User: The target is bacterial steroid delta-isomerase: MTAIDPATASALDPATIVQRQLDAYNARDLDALLATYALDARQFAHPATLLASGAADLRARMAQRFAEPNLHARLLQRVVMGNIVIDHEEVTRTFPEGAGRVDMVVIYEVVDGKIQSASAQVSNQRLDAA

The starting nanobody, numbered sequentially like the target, is: EVQLVESGGGVVQPGGSLRLSCAASGFTFGLYALYWYRQAAGIERELIASIDDDLLTNYVDSVKGRFTISRDNSENTMYLQMNSLRAEDTGLYYCAAARNANLRPKGVKIDYWGQGTLVTVSS

The two are predicted to dock like this:
């Protein structure tokens, strides 16, 4: 039994936070997306290449991504283990080479109801037929 | 002002190696996808390798397994490691940068080009 009510406990649940991030991403809602991240959150390319540190870096990266005309992340599988959430996604992108898709695995660490880090492996770019 | 400056080109024998660098300034490097293009005499510039802002890499078939693209965002520099060089690799090598936000489903728009570095593979 926690000291917080069920509605608050559910709102802090790691899977709920990561789902909220995904929904904001697909809605291109930059403010809602950033609200799911800690102010000092970091983003990595797997295993440990730093891509973004802090809210300003995250905002700049996501604003650019959200300008894409066909952006969409389709969740294929989610694993939850304590405060770690792992999402396997197919992401529709517009690359300089053309419109297409990539496979993506993201490992989220959730601390105190916020994403503290996200580490991603991107692979298998597939361009759509012209 | 935006600059992309290639270096590392030169003359090398078949089977040799070269490492090209592209030093960038004047834009937020980490937000851009980066590209190597190659132009042989009398032929249109061709894309040979790319690395995006998530470090996703792609190569054309003719260079797969021989060339490796990489980037160091802390140094605002992109690299191309070229191994097992062949005579057909001879040409001007250009770095290029584009933001994904400027791309449309109909085509590719490069925002910035370098001036090129010459690679000559000859015996």
């Amino acid at each position: 039994m926690t000291a917080i009510d069920p509605a608050t406990a559910s709102a802090l649940d790691p899977a709920t936070i990561v789902q909220r991030q995904l929904d904001a991403y697909n809605a291109r809602d930059l403010d809602a997306l950033l609200a799911t991240y800690a102010l000092d959150a970091r983003q990595f390319a797997h295993p440990a290449t730093l891509l973004a540190s802090g809210a300003a870096d995250l905002r700049a990266r996501m604003a650019q991504r959200f300008a894409e005309p066909n952006l969409h992340a389709r969740l294929l599988q989610r694993v939850v283990m304590g405060n770690i959430v792992i999402d396997h996604e197919e992401v529709t992108r517009t690359f300089p080479e053309g419109a297409g898709r990539v496979d993506m695995v993201v490992i989220y660490e959730v601390v105190d109801g916020k994403i503290q880090s996200a580490s991603a492996q991107v692979s298998n770019q597939r361009l759509d037929a012209a | 002002e935006v600059q992309l400056v290639e270096s590392g080109g030169g003359v090398v024998q078949p089977g040799g190696s070269l490492r090209l660098s592209c030093a960038a300034s004047g834009f937020t490097f980490g937000l851009y996808a980066l590209y190597w293009y190659r132009q042989a005499a009398g032929i249109e510039r061709e894309l040979i390798a790319s690395i995006d802002d998530d470090l996703l890499t792609n190569y054309v078939d003719s260079v797969k397994g021989r060339f490796t693209i990489s980037r160091d965002n802390s140094e605002n520099t992109m690299y191309l490691q070229m191994n097992s060089l062949r005579a057909e690799d001879t040409g001007l090598y250009y770095c290029a940068a584009a933001r994904n936000a400027n791309l449309r489903p109909k085509g590719v728009k490069i925002d910035y080009w370098g001036q090129g570095t010459l690679v000559t593979v000859s015996s």

Expert: All structures and outcomes here are computed predictions, with no experimental check.

User: Assess whether mutating the binder's Asp53 to Thr damages binding.

Expert: It does; predicted binding suffers badly. In CDR2, Asp53 forms salt bridges with the target's Arg61 and Arg65, plus a backbone hydrogen bond to Arg61. The variant cannot be placed reliably on the target, but losing the negative charge is the likely cause.

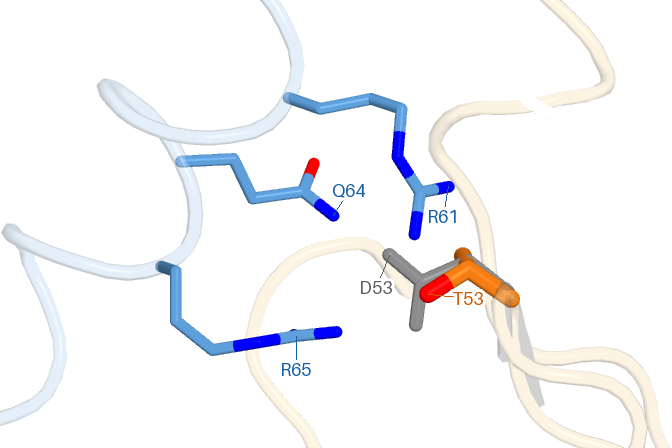
Asp53 to Thr is overlaid on the parent's pose, with the old side chain gray, the new one orange, and target Arg61, Gln64 and Arg65 blue. Only one of the repeated predictions is pictured each time, with dashes for its possible hydrogen bonds; the text goes by what most predictions agree on, which may be fewer bonds.

User: I'm deciding whether to order Arg99 to Ser. Does it bind better or worse than the parent sequence?

Expert: Better; predicted binding improves, and Ser99 is carried forward. In CDR3, Arg99 hydrogen-bonds to and rests against the target's Gln64, which serine only grazes. However, binder Leu103 gains contact with target Glu68, so the smaller residue may let the loop settle better.

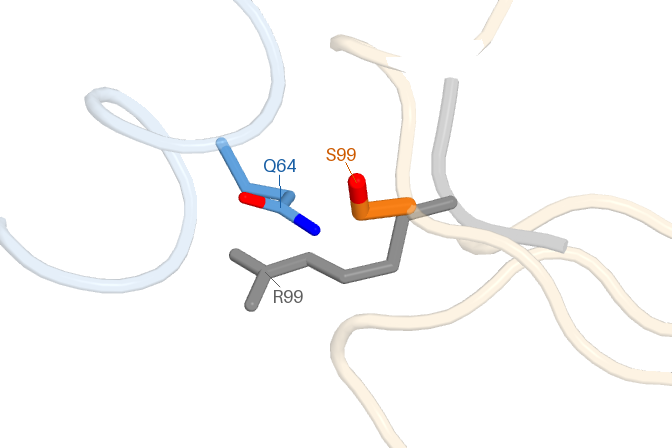
Arg99 to Ser is shown beside target Gln64.

User: Should Asn58 to Arg be considered a downgrade?

Expert: No, a predicted upgrade, and it joins the parent sequence. In CDR2, Asn58 hydrogen-bonds to the target's Glu97 and touches Gln125. Arginine forms a salt bridge with Glu97, lies against Phe95 and hydrogen-bonds to Gln125, so its charge and reach probably both help. Binder Leu56 and the Thr57 backbone also engage Gln125, and Leu103 reaches target Pro69.

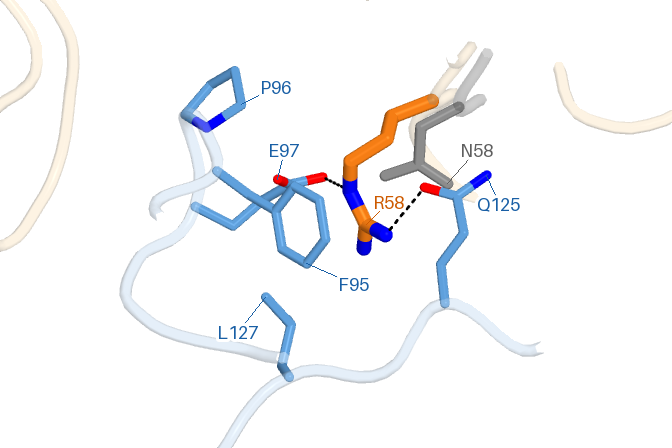
Asn58 to Arg is shown with target Phe95, Glu97 and Gln125.

User: Would one anticipate Asn100 to Pro binding less well than the parent sequence?

Expert: Yes, much weaker binding is predicted. In CDR3, Asn100 hydrogen-bonds to the backbone of target Gln64 and contacts Gln64 and Glu68. Proline keeps only the packing against Gln64, and binder Thr57 loses its bond to target Gln125. Proline cannot donate a hydrogen bond, and its ring may distort the loop.

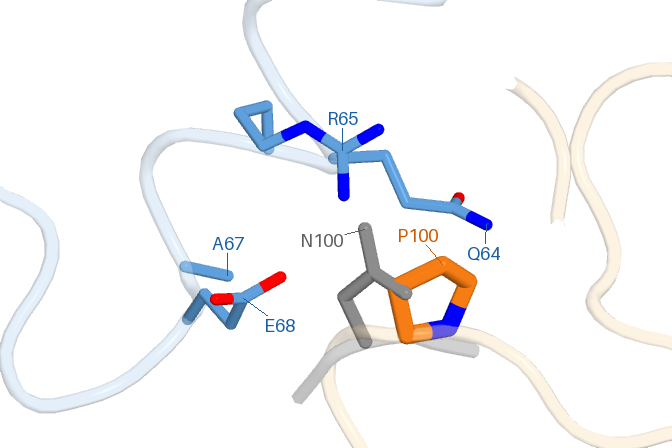
Asn100 to Pro is shown with target Gln64 and Glu68.

User: Say whether Leu31 to Glu raises binding.

Expert: It doesn't; it lowers predicted binding. In CDR1, Leu31 lies against the target's helical Ala60, Arg61 and Gln64, while glutamate retains only Gln64. Despite the nearby arginine, this spot seems to prefer nonpolar packing to a negative charge.

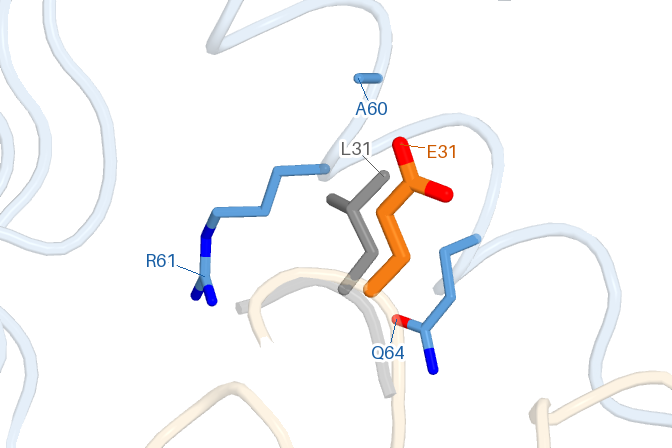
Leu31 to Glu is shown with target Ala60, Arg61 and Gln64.

User: Is Pro105 to Leu worth pursuing?

Expert: No, it is predicted to bind worse. Either residue at this CDR3 position merely brushes the target's Gly98 and Ala99, with leucine also grazing Asn70. Elsewhere, binder Thr57 loses its bond to target Gln125, and Leu103 leaves target Pro69. Proline may therefore matter by shaping the loop.

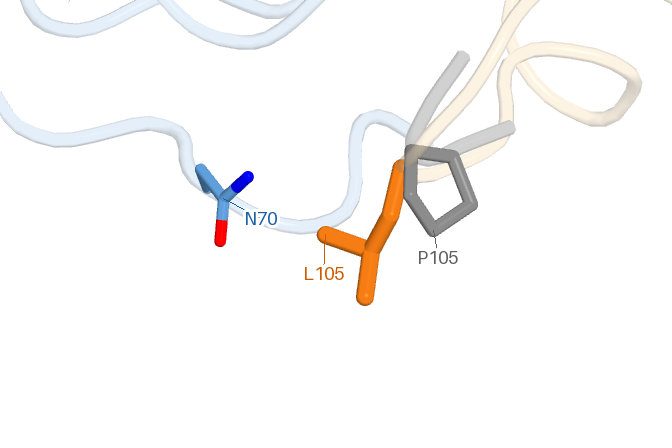
Pro105 to Leu is shown beside target Asn70.

User: Assess whether Leu55 to Ile damages binding.

Expert: It does; modelled binding suffers. In CDR2, Leu55 nestles against the target's strand residues Ala45, Thr49 and Leu51. Isoleucine misses Thr49, and binder Thr57 and Leu103 again lose target Gln125 and Pro69, respectively. Branching closer to the backbone probably fits this patch less well.

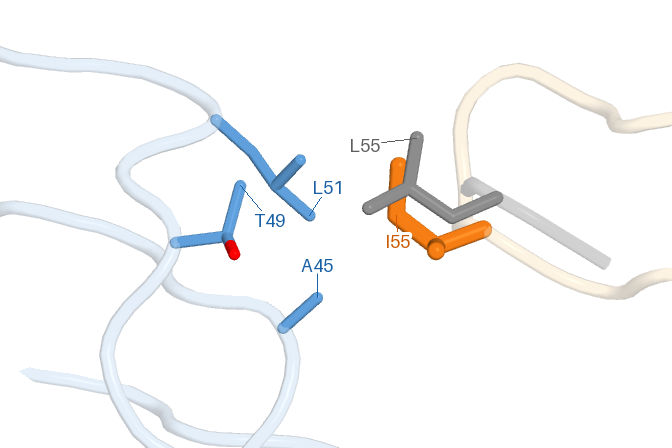
Leu55 to Ile is shown with target Ala45, Thr49 and Leu51.

User: I'm considering ordering Asn100 to Trp. Does it bind better or worse than the parent sequence?

Expert: Worse; predicted binding drops. Tryptophan spreads across the target's Gln64, Arg65, Glu68 and Arg93 but gives up asparagine's hydrogen bond. Its bulk may disturb CDR2: although binder Asp54 gains target Val122, the Asp53 backbone bond and Asp54 salt bridge to target Arg61 disappear, and Leu55 leaves target Leu51.

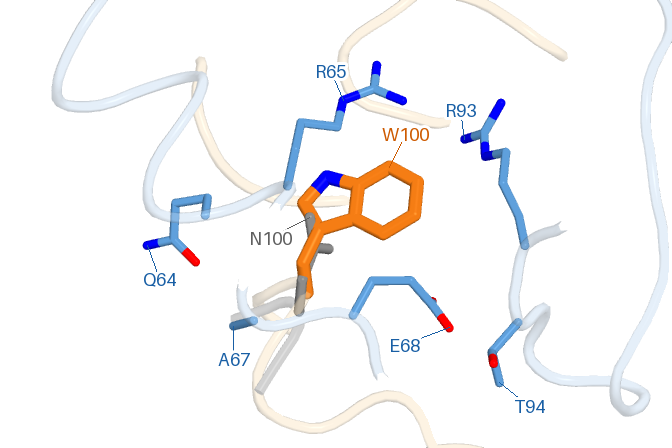
Asn100 to Trp is shown with target Gln64, Arg65, Glu68 and Arg93.

User: Should we count Leu56 to Pro as a downgrade?

Expert: Yes, a large predicted downgrade. In CDR2, Leu56 contacts the target's Phe95, Val122 and Gln125, and proline keeps the last two. Binder Leu31 also leaves target Ala60 and Arg61, and Asp53 loses its backbone bond to Arg61. These wider losses suggest that proline reshapes the loop and shifts the binder.

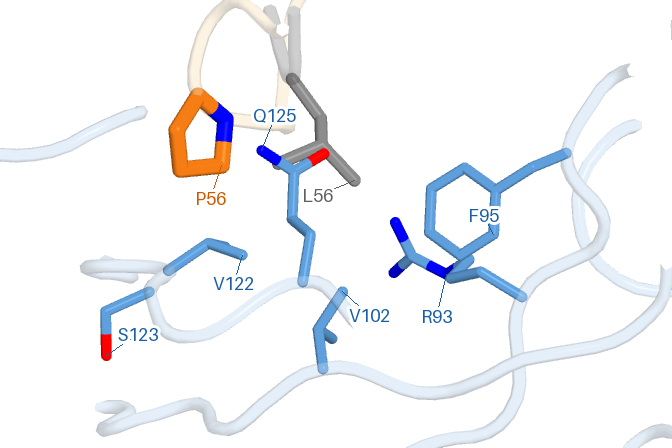
Leu56 to Pro is shown with target Phe95, Val122 and Gln125.

User: Is Ala33 to Arg expected to bind less well than the parent sequence?

Expert: No; better binding is predicted, and Arg33 enters the parent sequence. Neither residue at this CDR1 position contacts the target consistently. Binder Asp54 even loses its salt bridge to target Arg61, while Leu55 and Leu56 lose target Leu51 and Phe95, respectively. The contacts don't explain this gain.

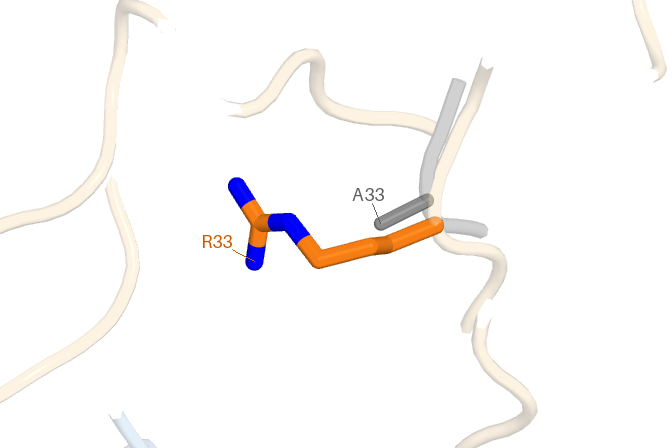
Ala33 to Arg is shown with no target residue close enough to draw.

User: Say whether Leu56 to Arg raises binding.

Expert: It doesn't; predicted binding falls sharply. Arginine keeps leucine's contact with target Val122 but loses Gln125. Binder Asp54 and Leu55 recover their contacts, yet Asp52 loses its salt bridge to target Arg93. A long, positive side chain near Arg93 plausibly upsets that pairing.

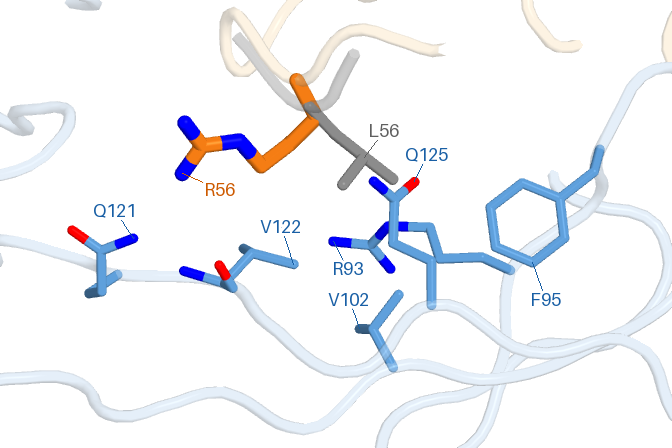
Leu56 to Arg is shown with target Arg93, Val122 and Gln125.

User: Is Lys106 to Arg worth pursuing?

Expert: Not for binding; the prediction is essentially unchanged, so lysine stays. In CDR3, Lys106 rests against the target's Glu97, whereas arginine only skims Pro96 and Glu97. The closer contact seems to add little when the charge is retained.

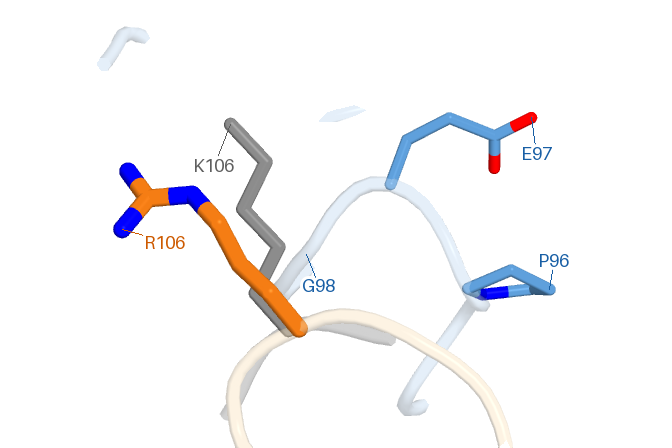
Lys106 to Arg is shown with target Pro96, Glu97 and Gly98.

User: Assess whether Ser99 to Gln damages binding.

Expert: It doesn't; predicted binding is stable, and serine stays. Both residues make only glancing contact with target Gln64, suggesting that neither contributes much directly.

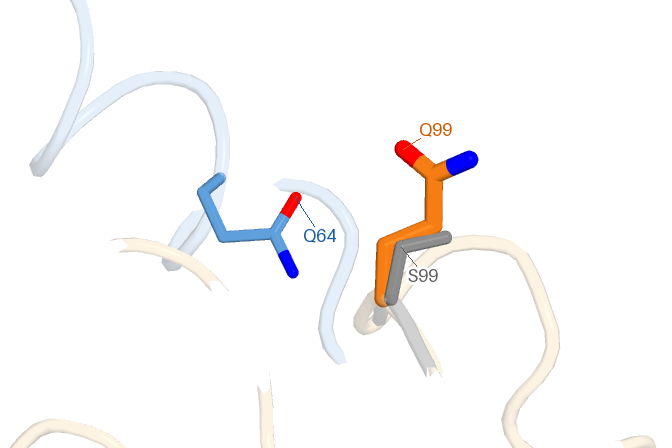
Ser99 to Gln is shown beside target Gln64.

User: Before I order Leu103 to Ile, does it bind better or worse than the parent sequence?

Expert: Neither, it is predicted to be about the same, so leucine stays. Isoleucine keeps this CDR3 position against the target's Pro69 and Thr94 but loses Glu68. Binder Asn100 and Gly107 lose hydrogen bonds to the backbones of target Gln64 and Pro96. Binder Arg33 gains one to target Thr94, while approaching the like-charged Arg65 and Arg93. These shifts may roughly cancel.

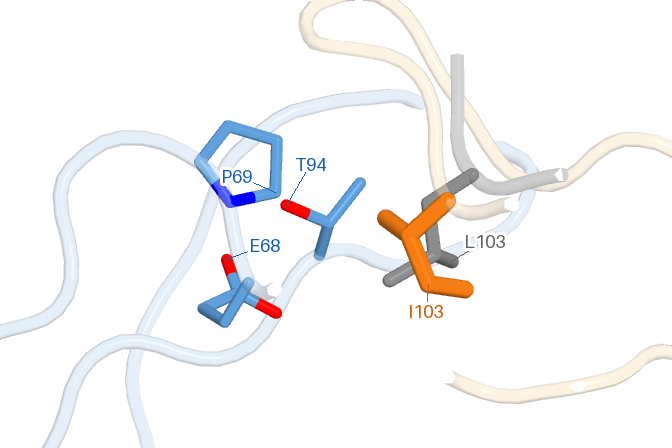
Leu103 to Ile is shown with target Glu68, Pro69 and Thr94.

User: Should Arg104 to Leu be considered a downgrade?

Expert: No, essentially a lateral move in the predictions, and it isn't kept. Either residue at this CDR3 position hardly reaches target Thr94. Binder Arg33 gains a salt bridge with target Glu68, perhaps offset by repulsion from the target's Arg65 and Arg93.

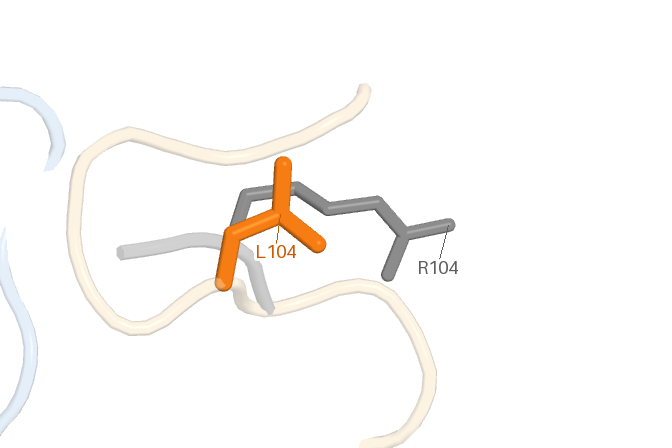
Arg104 to Leu is shown with no target residue close enough to draw.

User: Which design comes out best, and what does this target want from a binder?

Expert: The best combines Ala33 to Arg, Asn58 to Arg and Arg99 to Ser. It has a confidently modelled interface and is predicted to bind far better than the start: EVQLVESGGGVVQPGGSLRLSCAASGFTFGLYRLYWYRQAAGIERELIASIDDDLLTRYVDSVKGRFTISRDNSENTMYLQMNSLRAEDTGLYYCAAASNANLRPKGVKIDYWGQGTLVTVSS

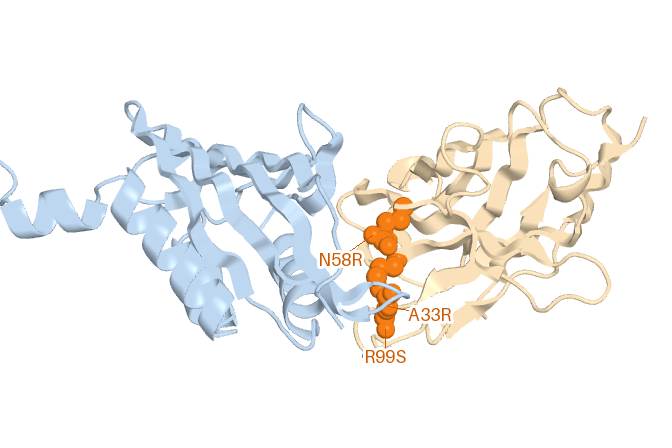
The final complex shows the target in pale blue and the binder in pale orange, with mutated side chains as orange spheres.

The predictions favor an acidic stretch at binder positions 52 to 54, facing the target's Arg61, Arg65 and Arg93, and arginine at 58 to pair with target Glu97. They favor leucines at binder positions 31, 55 and 56 for packing, and arginine at 33 for unclear reasons. In CDR3, they prefer serine or glutamine at 99, compact, polar asparagine at 100, leucine or isoleucine at 103, and proline at 105. Positions 104 and 106 tolerate the mutations tried.

They disfavor removing the charge at 53, placing glutamate at 31 or arginine at 56, moving the branch at 55, crowding 100 with tryptophan, and introducing proline at 56 or 100.